# Side-chain replacements in a nanobody modelled against peptidase M15A

The nanobody covered a surface near the C-terminus of its target, bacterial peptidase M15A, where a short helix led through a proline-containing loop into a strand bearing tryptophans. Nothing was measured in a laboratory: all structures were computed, and each effect was judged from the predicted interface.

Target sequence: MSLIEYKLKSAWPKSRYPNISFDEWACSHSGRCVVDKDFLDRLQALRTKLGFPLIITSGYRSETHPVEAKKKKLGAHTTGKAVDIKISGAKAWELLMSCSEFGFTGIGLKQTGDMDSRFIHLDTMTEGEGFPRPWVWTY

Starting nanobody: QVQLVESGGGLVQPGGSLRLSCAASRSLSGIAYTGWYRQAPGKERESVASHRSGGSPKYADSVKGRFTISRDNAKNTVYLQMNSLKPEDTAVYYCTTAEVNSPYASWGQGTQVTVSS

Folding the sequences together gives this model.
Amino acid sequence: MSLIEYKLKSAWPKSRYPNISFDEWACSHSGRCVVDKDFLDRLQALRTKLGFPLIITSGYRSETHPVEAKKKKLGAHTTGKAVDIKISGAKAWELLMSCSEFGFTGIGLKQTGDMDSRFIHLDTMTEGEGFPRPWVWTY
Amino acid sequence: QVQLVESGGGLVQPGGSLRLSCAASRSLSGIAYTGWYRQAPGKERESVASHRSGGSPKYADSVKGRFTISRDNAKNTVYLQMNSLKPEDTAVYYCTTAEVNSPYASWGQGTQVTVSS
Repeated sequence: MSLIEYKLKSAWPKSRYPNISFDEWACSHSGRCVVDKDFLDRLQALRTKLGFPLIITSGYRSETHPVEAKKKKLGAHTTGKAVDIKISGAKAWELLMSCSEFGFTGIGLKQTGDMDSRFIHLDTMTEGEGFPRPWVWTY
Repeated sequence: QVQLVESGGGLVQPGGSLRLSCAASRSLSGIAYTGWYRQAPGKERESVASHRSGGSPKYADSVKGRFTISRDNAKNTVYLQMNSLKPEDTAVYYCTTAEVNSPYASWGQGTQVTVSS
């Protein structure tokens, strides 16, 4: 079992994830913080390689999160194996050129509209979980 | 969303053949990914065959050379030809498809295949 729930912010493994906080990973709706260790290890490694902060706008989402509750089937964020990163321009290019090295095979692009709304979705979902991968899509 | 209905399952002896069909509720022209998965009792669901538009079909090692995925766009149907069936192939088989710009696959309800003497 690769999933771990951190019920207390003080239990967050800061030494393992020095650049990813409890607050930015926890579901913005429910406050629950569920981590897939393999996924978050890969995300930390990507962040370390890139050398600049990743602005995480969504990590784990509980089933009750408004975005997830609207779906007929639960999305990748409910597994702890997906992240949305606010990013554009040159930094987005650097992220995209590096992310496959760390096993991110699901790439969703929102690079239109207001700069504050632009992001890249990364995930490690698999075909066995019902996600065609590797895969790129646009929002 | 595409609705998928599998058919063609049943009971067959070892060494036999079956052809599974997966009827789609609308045109396959926007479908960039088709696949077949199976789940035996007490086991995790596993990929059996998949085909991405523009690429070659991929098969699990356990079925390579025995199974063939194909599709007929005129009939909006995806097929799995299963030859030289073994008792180990006994499972519920599921069809799946994904549209070009969707991160998600659609799934059918499954069809039972039983390989037994």

Numbering ran sequentially along each chain and followed no antibody scheme. In each round, replacements were made in the incumbent, the best design up to that point.

## The binding loops along the target's helix and strand

In round 1, upon replacement of binder Ala98 to Leu and Asn101 to Ala, the complex was predicted to form less readily. In CDR3, Ala98 had rested on target Pro132, while Asn101 had hydrogen-bonded to the backbone and side chain of target Thr138. The variant could not be placed reliably. Crowding by leucine or loss of the asparagine amide may have been responsible, and the starting design remained the incumbent.

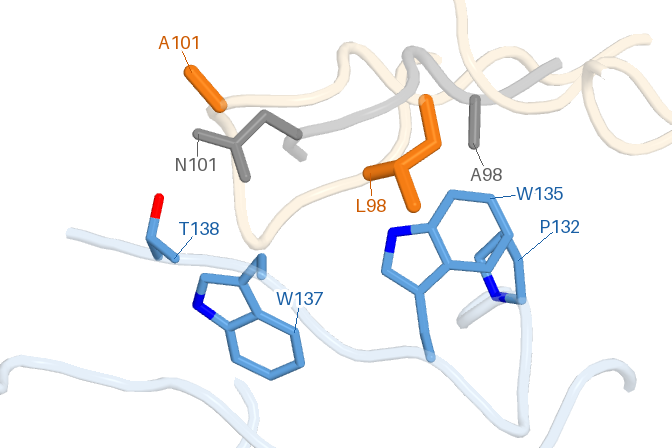
Binder Ala98 to Leu and Asn101 to Ala, with old side chains in gray, new ones in orange, and target Pro132, Trp135, Trp137 and Thr138 in blue. In every panel, a dashed line is a polar contact in that particular model; a bond that most other predictions lack is treated as absent in the text.

For round 2, binder Tyr33 to Trp with Asn101 to Gly, the predicted binding outlook was negative. Tyr33, in CDR1, had lain against target Glu127, Pro132 and Trp135. No dependable arrangement emerged, but the larger ring may have fitted poorly, and glycine had no side chain to offer target Thr138.

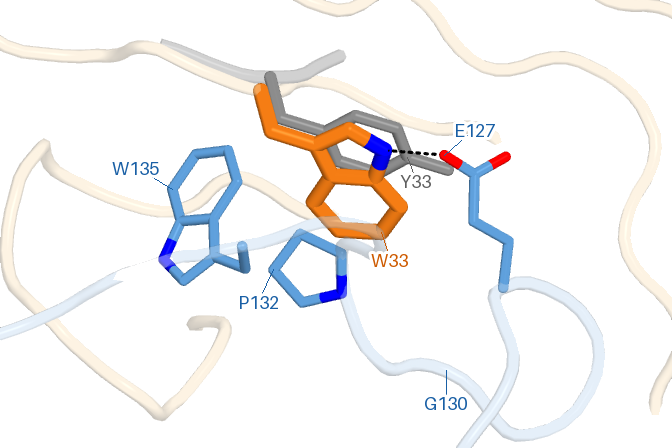
Binder Tyr33 to Trp, with target Glu127, Gly130, Pro132 and Trp135.

If edited by Ser50 to Asn, as in round 3, the binder was expected to hold the target less strongly. This CDR2 serine had only grazed target Glu127. The variant's position was uncertain, so the contacts gave no explanation, although space there may have been limited.

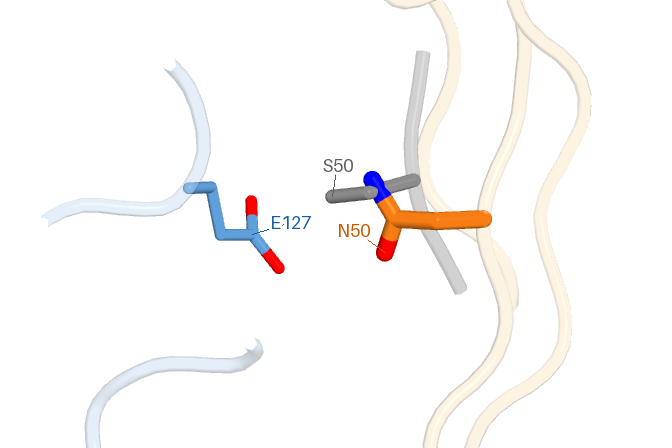
Binder Ser50 to Asn, beside target Glu127.

In round 4, binder Asn101 to Gln with Ala105 to Met weakened the predicted affinity. The backbone of Ala105, in CDR3, had hydrogen-bonded to that of target Gly130, and no trustworthy complex was obtained afterwards. Glutamine may have been too long to preserve the bonds to target Thr138, but its effect could not be separated from that of methionine.

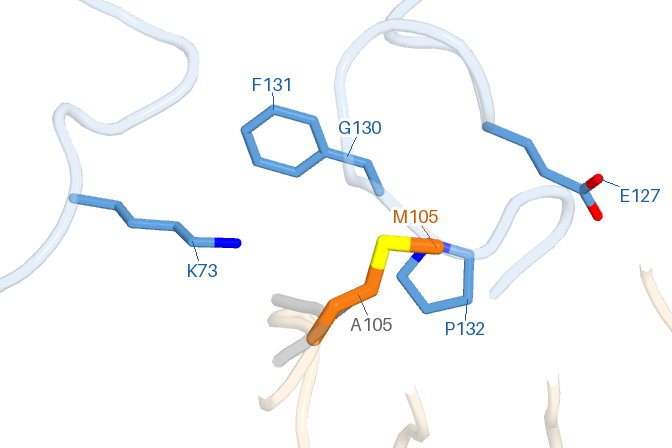
Binder Ala105 to Met, with target Lys73, Glu127, Gly130, Phe131 and Pro132.

When it came to binder Glu99 to Lys and Tyr104 to Phe in round 5, modelled binding got worse. Within CDR3, Glu99 had scarcely reached target Trp135, whereas Tyr104 had hydrogen-bonded to target Lys71 and leaned on target Gly75 and Phe131. The new contacts were unresolved. Either the charge reversal or the missing hydroxyl could have mattered.

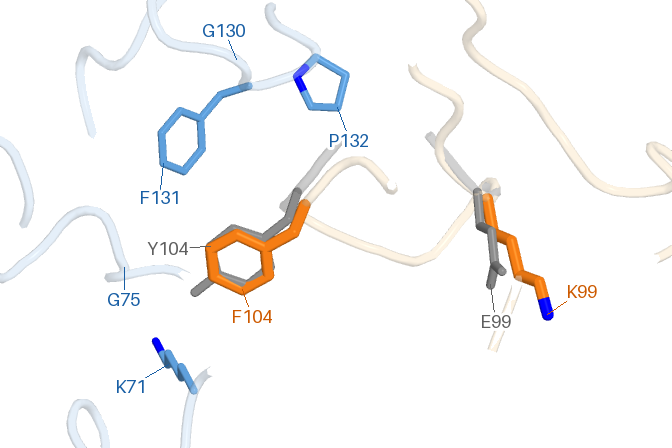
Binder Glu99 to Lys and Tyr104 to Phe, with target Lys71, Gly75 and Phe131.

Against the incumbent, the round 6 variant, Ser53 to Val with Pro103 to Asp, was predicted to be the weaker binder. Ser53, in CDR2, had made no lasting contact. Pro103, in CDR3, had sat against target Trp137 and bonded through its backbone to target Arg133. The variant found no clear placement, perhaps because aspartate supplied neither the rigidity nor the nonpolar surface of proline.

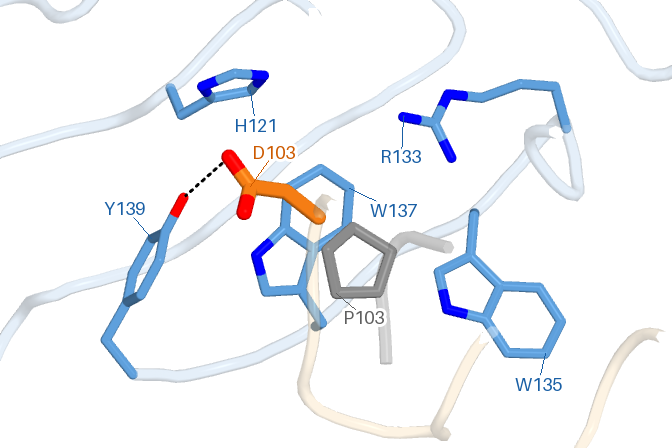
Binder Pro103 to Asp, with target His121, Arg133, Trp135, Trp137 and Tyr139.

Upon replacement of binder Tyr33 to Leu and Arg52 to Tyr in round 7, the complex was computed to form less readily. Arg52, in CDR2, had made a salt bridge with target Glu127 and a hydrogen bond to the backbone of target Arg133. The resulting geometry was doubtful, and the loss of either the positive charge or the ring at position 33 was a plausible cause.

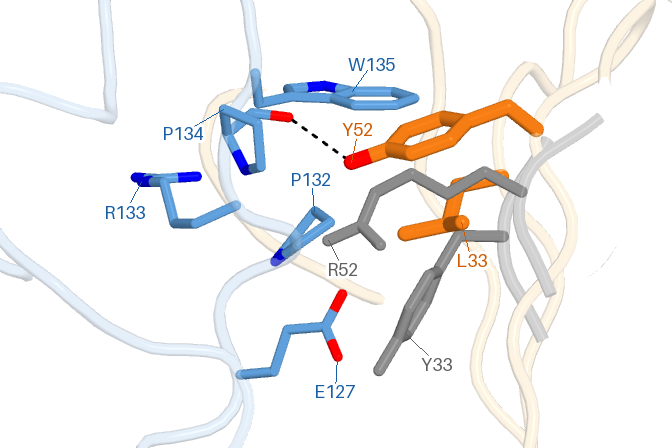
Binder Tyr33 to Leu and Arg52 to Tyr, with target Glu127, Pro132, Arg133 and Trp135.

The computed binding outlook for round 8, binder Pro103 to Arg, was negative. No reliable contacts could be assigned to the arginine. Because this replacement stood alone, it suggested that proline itself was useful, whether by covering target Trp137 or by shaping the backbone that met target Arg133.

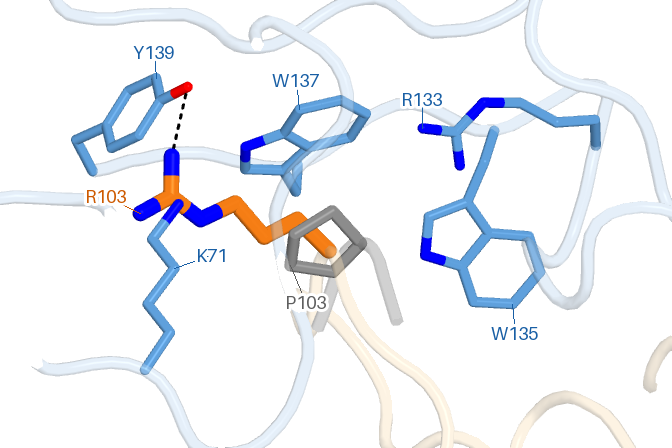
Binder Pro103 to Arg, with target Lys71, Arg133, Trp135, Trp137 and Tyr139.

If given Tyr33 to Arg and Tyr104 to Phe, as in round 9, the nanobody was predicted to bind less strongly. A flexible cation took the place of the ring beside target Pro132 and Trp135, and position 104 again lost the hydroxyl available to target Lys71. Without a settled complex, neither change could be singled out.

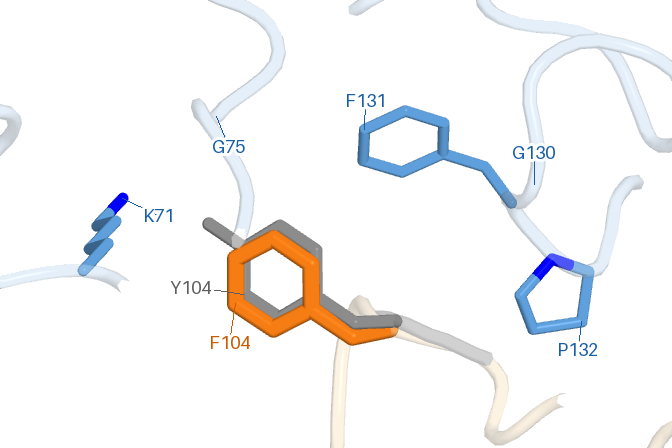
Binder Tyr104 to Phe, with target Lys71, Gly75, Gly130, Phe131 and Pro132.

In round 10, binder Tyr33 to Asn lowered the expected affinity. Its fit was undetermined, but a small polar amide probably could not replace an aromatic face against target Pro132 and Trp135. The starting design was still the incumbent.

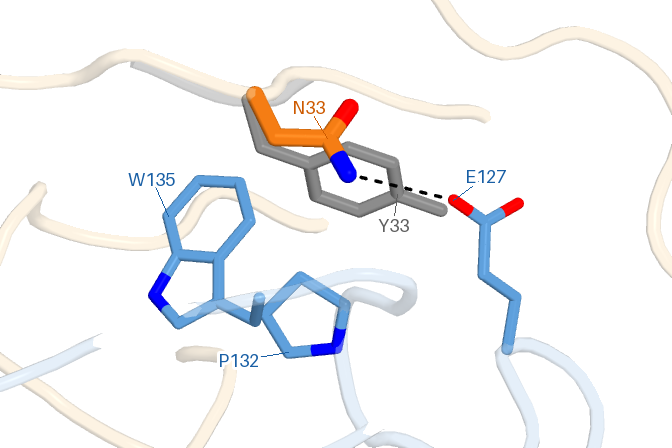
Binder Tyr33 to Asn, with target Glu127, Pro132 and Trp135.

## CDR3 and the target loop around Phe131

As for binder Ser102 to Glu and Ala105 to Leu in round 11, predicted binding got better, and both were carried forward. Glu102, in CDR3, kept the backbone hydrogen bond that serine had made to target Trp135. Leu105 gave up the backbone bond to target Gly130 and instead nestled against Gly130, Phe131 and Pro132, a largely nonpolar patch suited to an aliphatic side chain.

Elsewhere, binder Tyr33 and Ser50 gained hydrogen bonds to target Glu127, binder Val100 gained a backbone bond to target Trp135, and binder Trp107 left target Gly130. The leucine contacts offered a plausible explanation, although neither replacement was tested alone.

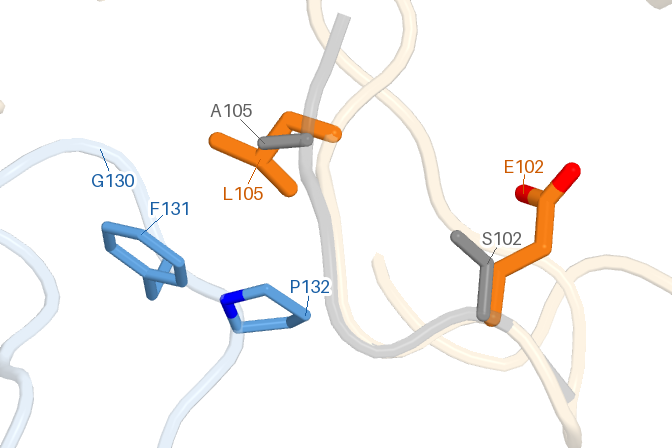
Binder Ser102 to Glu and Ala105 to Leu, with target Gly130, Phe131 and Pro132.

Compared with this incumbent, the Leu105 to Tyr variant of round 12 was predicted to be a far weaker binder, and it was set aside. Where leucine had fitted against target Gly130, Phe131 and Pro132, tyrosine gave no credible placement. Its long, rigid, polar-tipped side chain may have exceeded what the patch could accommodate.

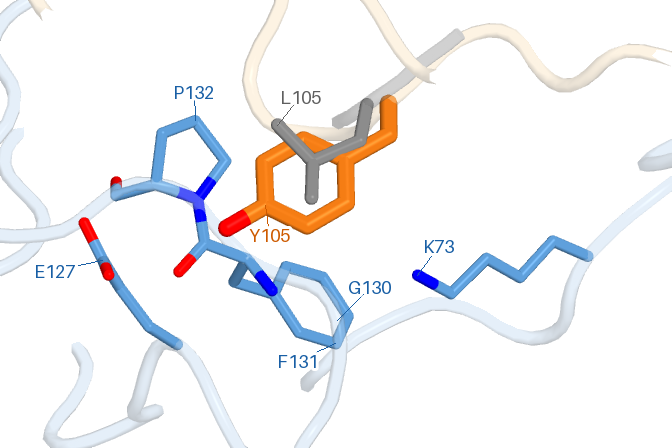
Binder Leu105 to Tyr, with target Lys73, Glu127, Gly130, Phe131 and Pro132.

## Around target Glu127 and Trp135

Upon replacement of binder Arg52 to Lys in round 13, the complex was predicted to form more readily, and the variant became the incumbent. Lysine retained the salt bridge with target Glu127 and the hydrogen bond to the backbone of target Arg133. Its side chain lay along target Arg133 and Trp135, whereas arginine had lain along Pro134 and Trp135. Taken with round 7, this suggested that the site favored a positive charge and housed the slimmer cation more comfortably.

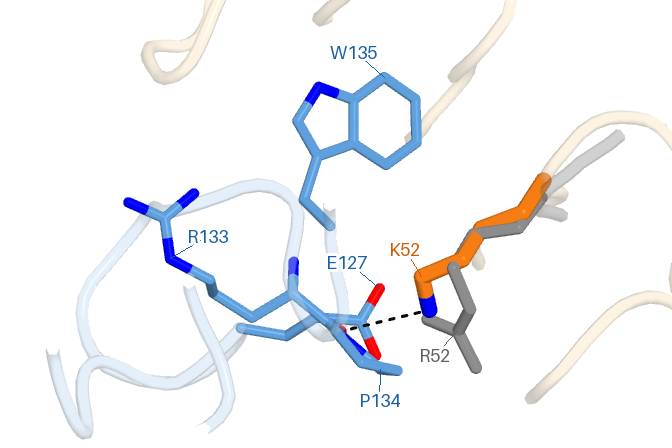
Binder Arg52 to Lys, with target Glu127, Arg133, Pro134 and Trp135.

For round 14, binder Ala98 to Trp with Val100 to Leu, the modelled binding outlook was strongly negative, and neither was kept. Ala98 had touched target Pro132, and Val100, also in CDR3, had bonded through its backbone to target Trp135. The variant's contacts could not be established. As in round 1, bulk at position 98 may have obstructed the approach to the target, although both rounds included a second replacement.

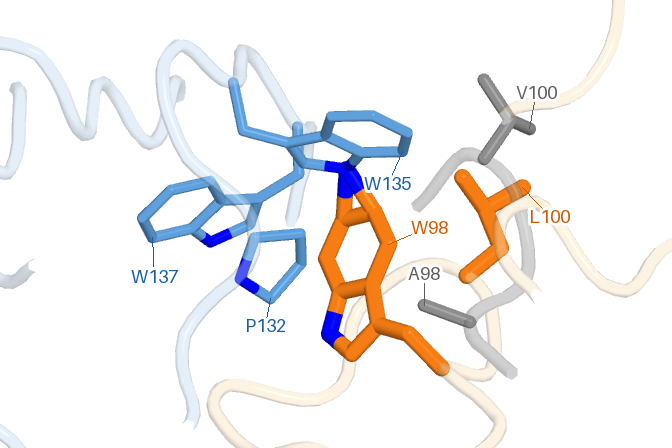
Binder Ala98 to Trp and Val100 to Leu, with target Pro132, Trp135 and Trp137.

If edited by Tyr33 to Phe and Val100 to Glu, as in round 15, the nanobody was expected to bind more strongly, and both replacements entered the incumbent. Phe33 lost the hydrogen bond to target Glu127 but stayed against Glu127, Pro132 and Trp135, implying that the ring mattered more than its hydroxyl. Glu100 preserved the backbone bond to target Trp135, and binder Asn101 gained contact with target Trp137. The benefit could not be apportioned between the replacements.

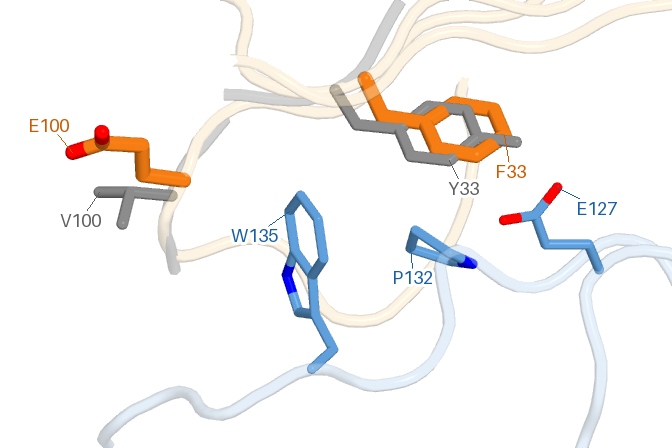
Binder Tyr33 to Phe and Val100 to Glu, with target Glu127, Pro132 and Trp135.

In round 16, binder Glu100 to Leu weakened the computed affinity, so glutamate stayed. The backbone bond to target Trp135 persisted, but binder Asn101 lost its contact with target Trp137. Glutamate may therefore have acted indirectly, by supporting a favorable CDR3 conformation.

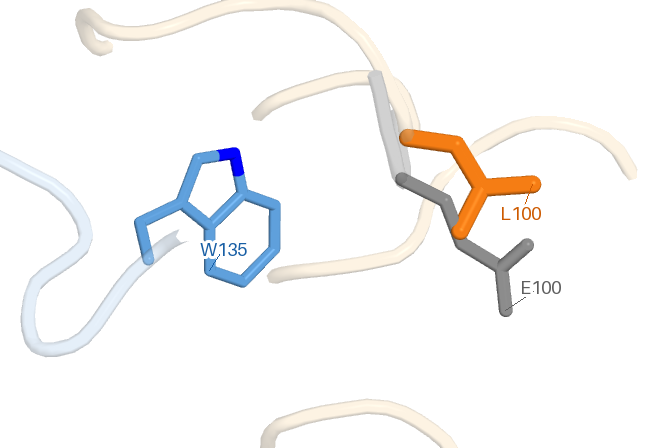
Binder Glu100 to Leu, beside target Trp135.

## The interface as a whole

The best design came from round 15 and carried Tyr33 to Phe, Arg52 to Lys, Val100 to Glu, Ser102 to Glu and Ala105 to Leu. It was predicted to bind far better than the starting nanobody, and its interface was modelled with confidence.

Final nanobody: QVQLVESGGGLVQPGGSLRLSCAASRSLSGIAFTGWYRQAPGKERESVASHKSGGSPKYADSVKGRFTISRDNAKNTVYLQMNSLKPEDTAVYYCTTAEENEPYLSWGQGTQVTVSS

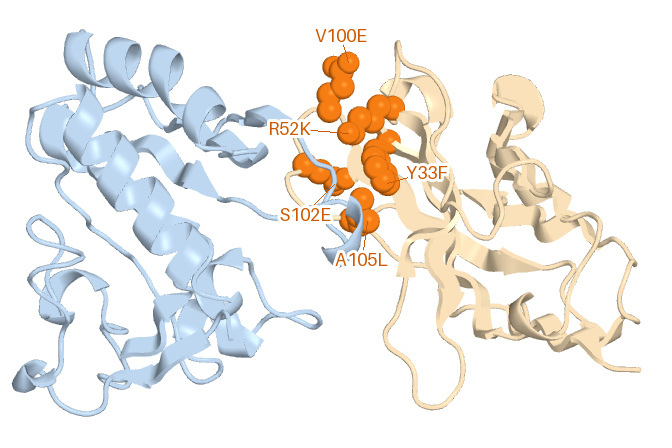
The whole final complex, with the target in pale blue, the binder in pale orange, and side chains that differ from the start as orange spheres.

In this complex, binder Ala32 touched target Trp135. From the framework, Tyr37 hydrogen-bonded to the backbone of target Glu127, and Trp107 rested on target Lys73. Binder Arg45 lay near that same lysine, a possible repulsion that went untested. Binder Tyr104 was no longer among the contacts, which left its importance uncertain.

The predictions favored a binder that met target Glu127 with lysine at position 52 and a small hydrogen-bonding serine at 50. They favored a phenyl ring at 33 against target Pro132 and Trp135, a compact alanine at 98, and leucine at 105 over the target loop from Gly130 to Pro132. Along the target strand, the preferred CDR3 had glutamates at 100 and 102 bonding through their backbones to target Trp135, Asn101 engaging target Thr138, and Pro103 covering target Trp137.

Single replacements in the binder argued against asparagine at 33 or 50, leucine at 100, arginine at 103 and especially tyrosine at 105. On the weaker evidence of paired replacements, the predictions also disfavored enlarging Ala98, replacing Asn101 or removing the positive charge at 52.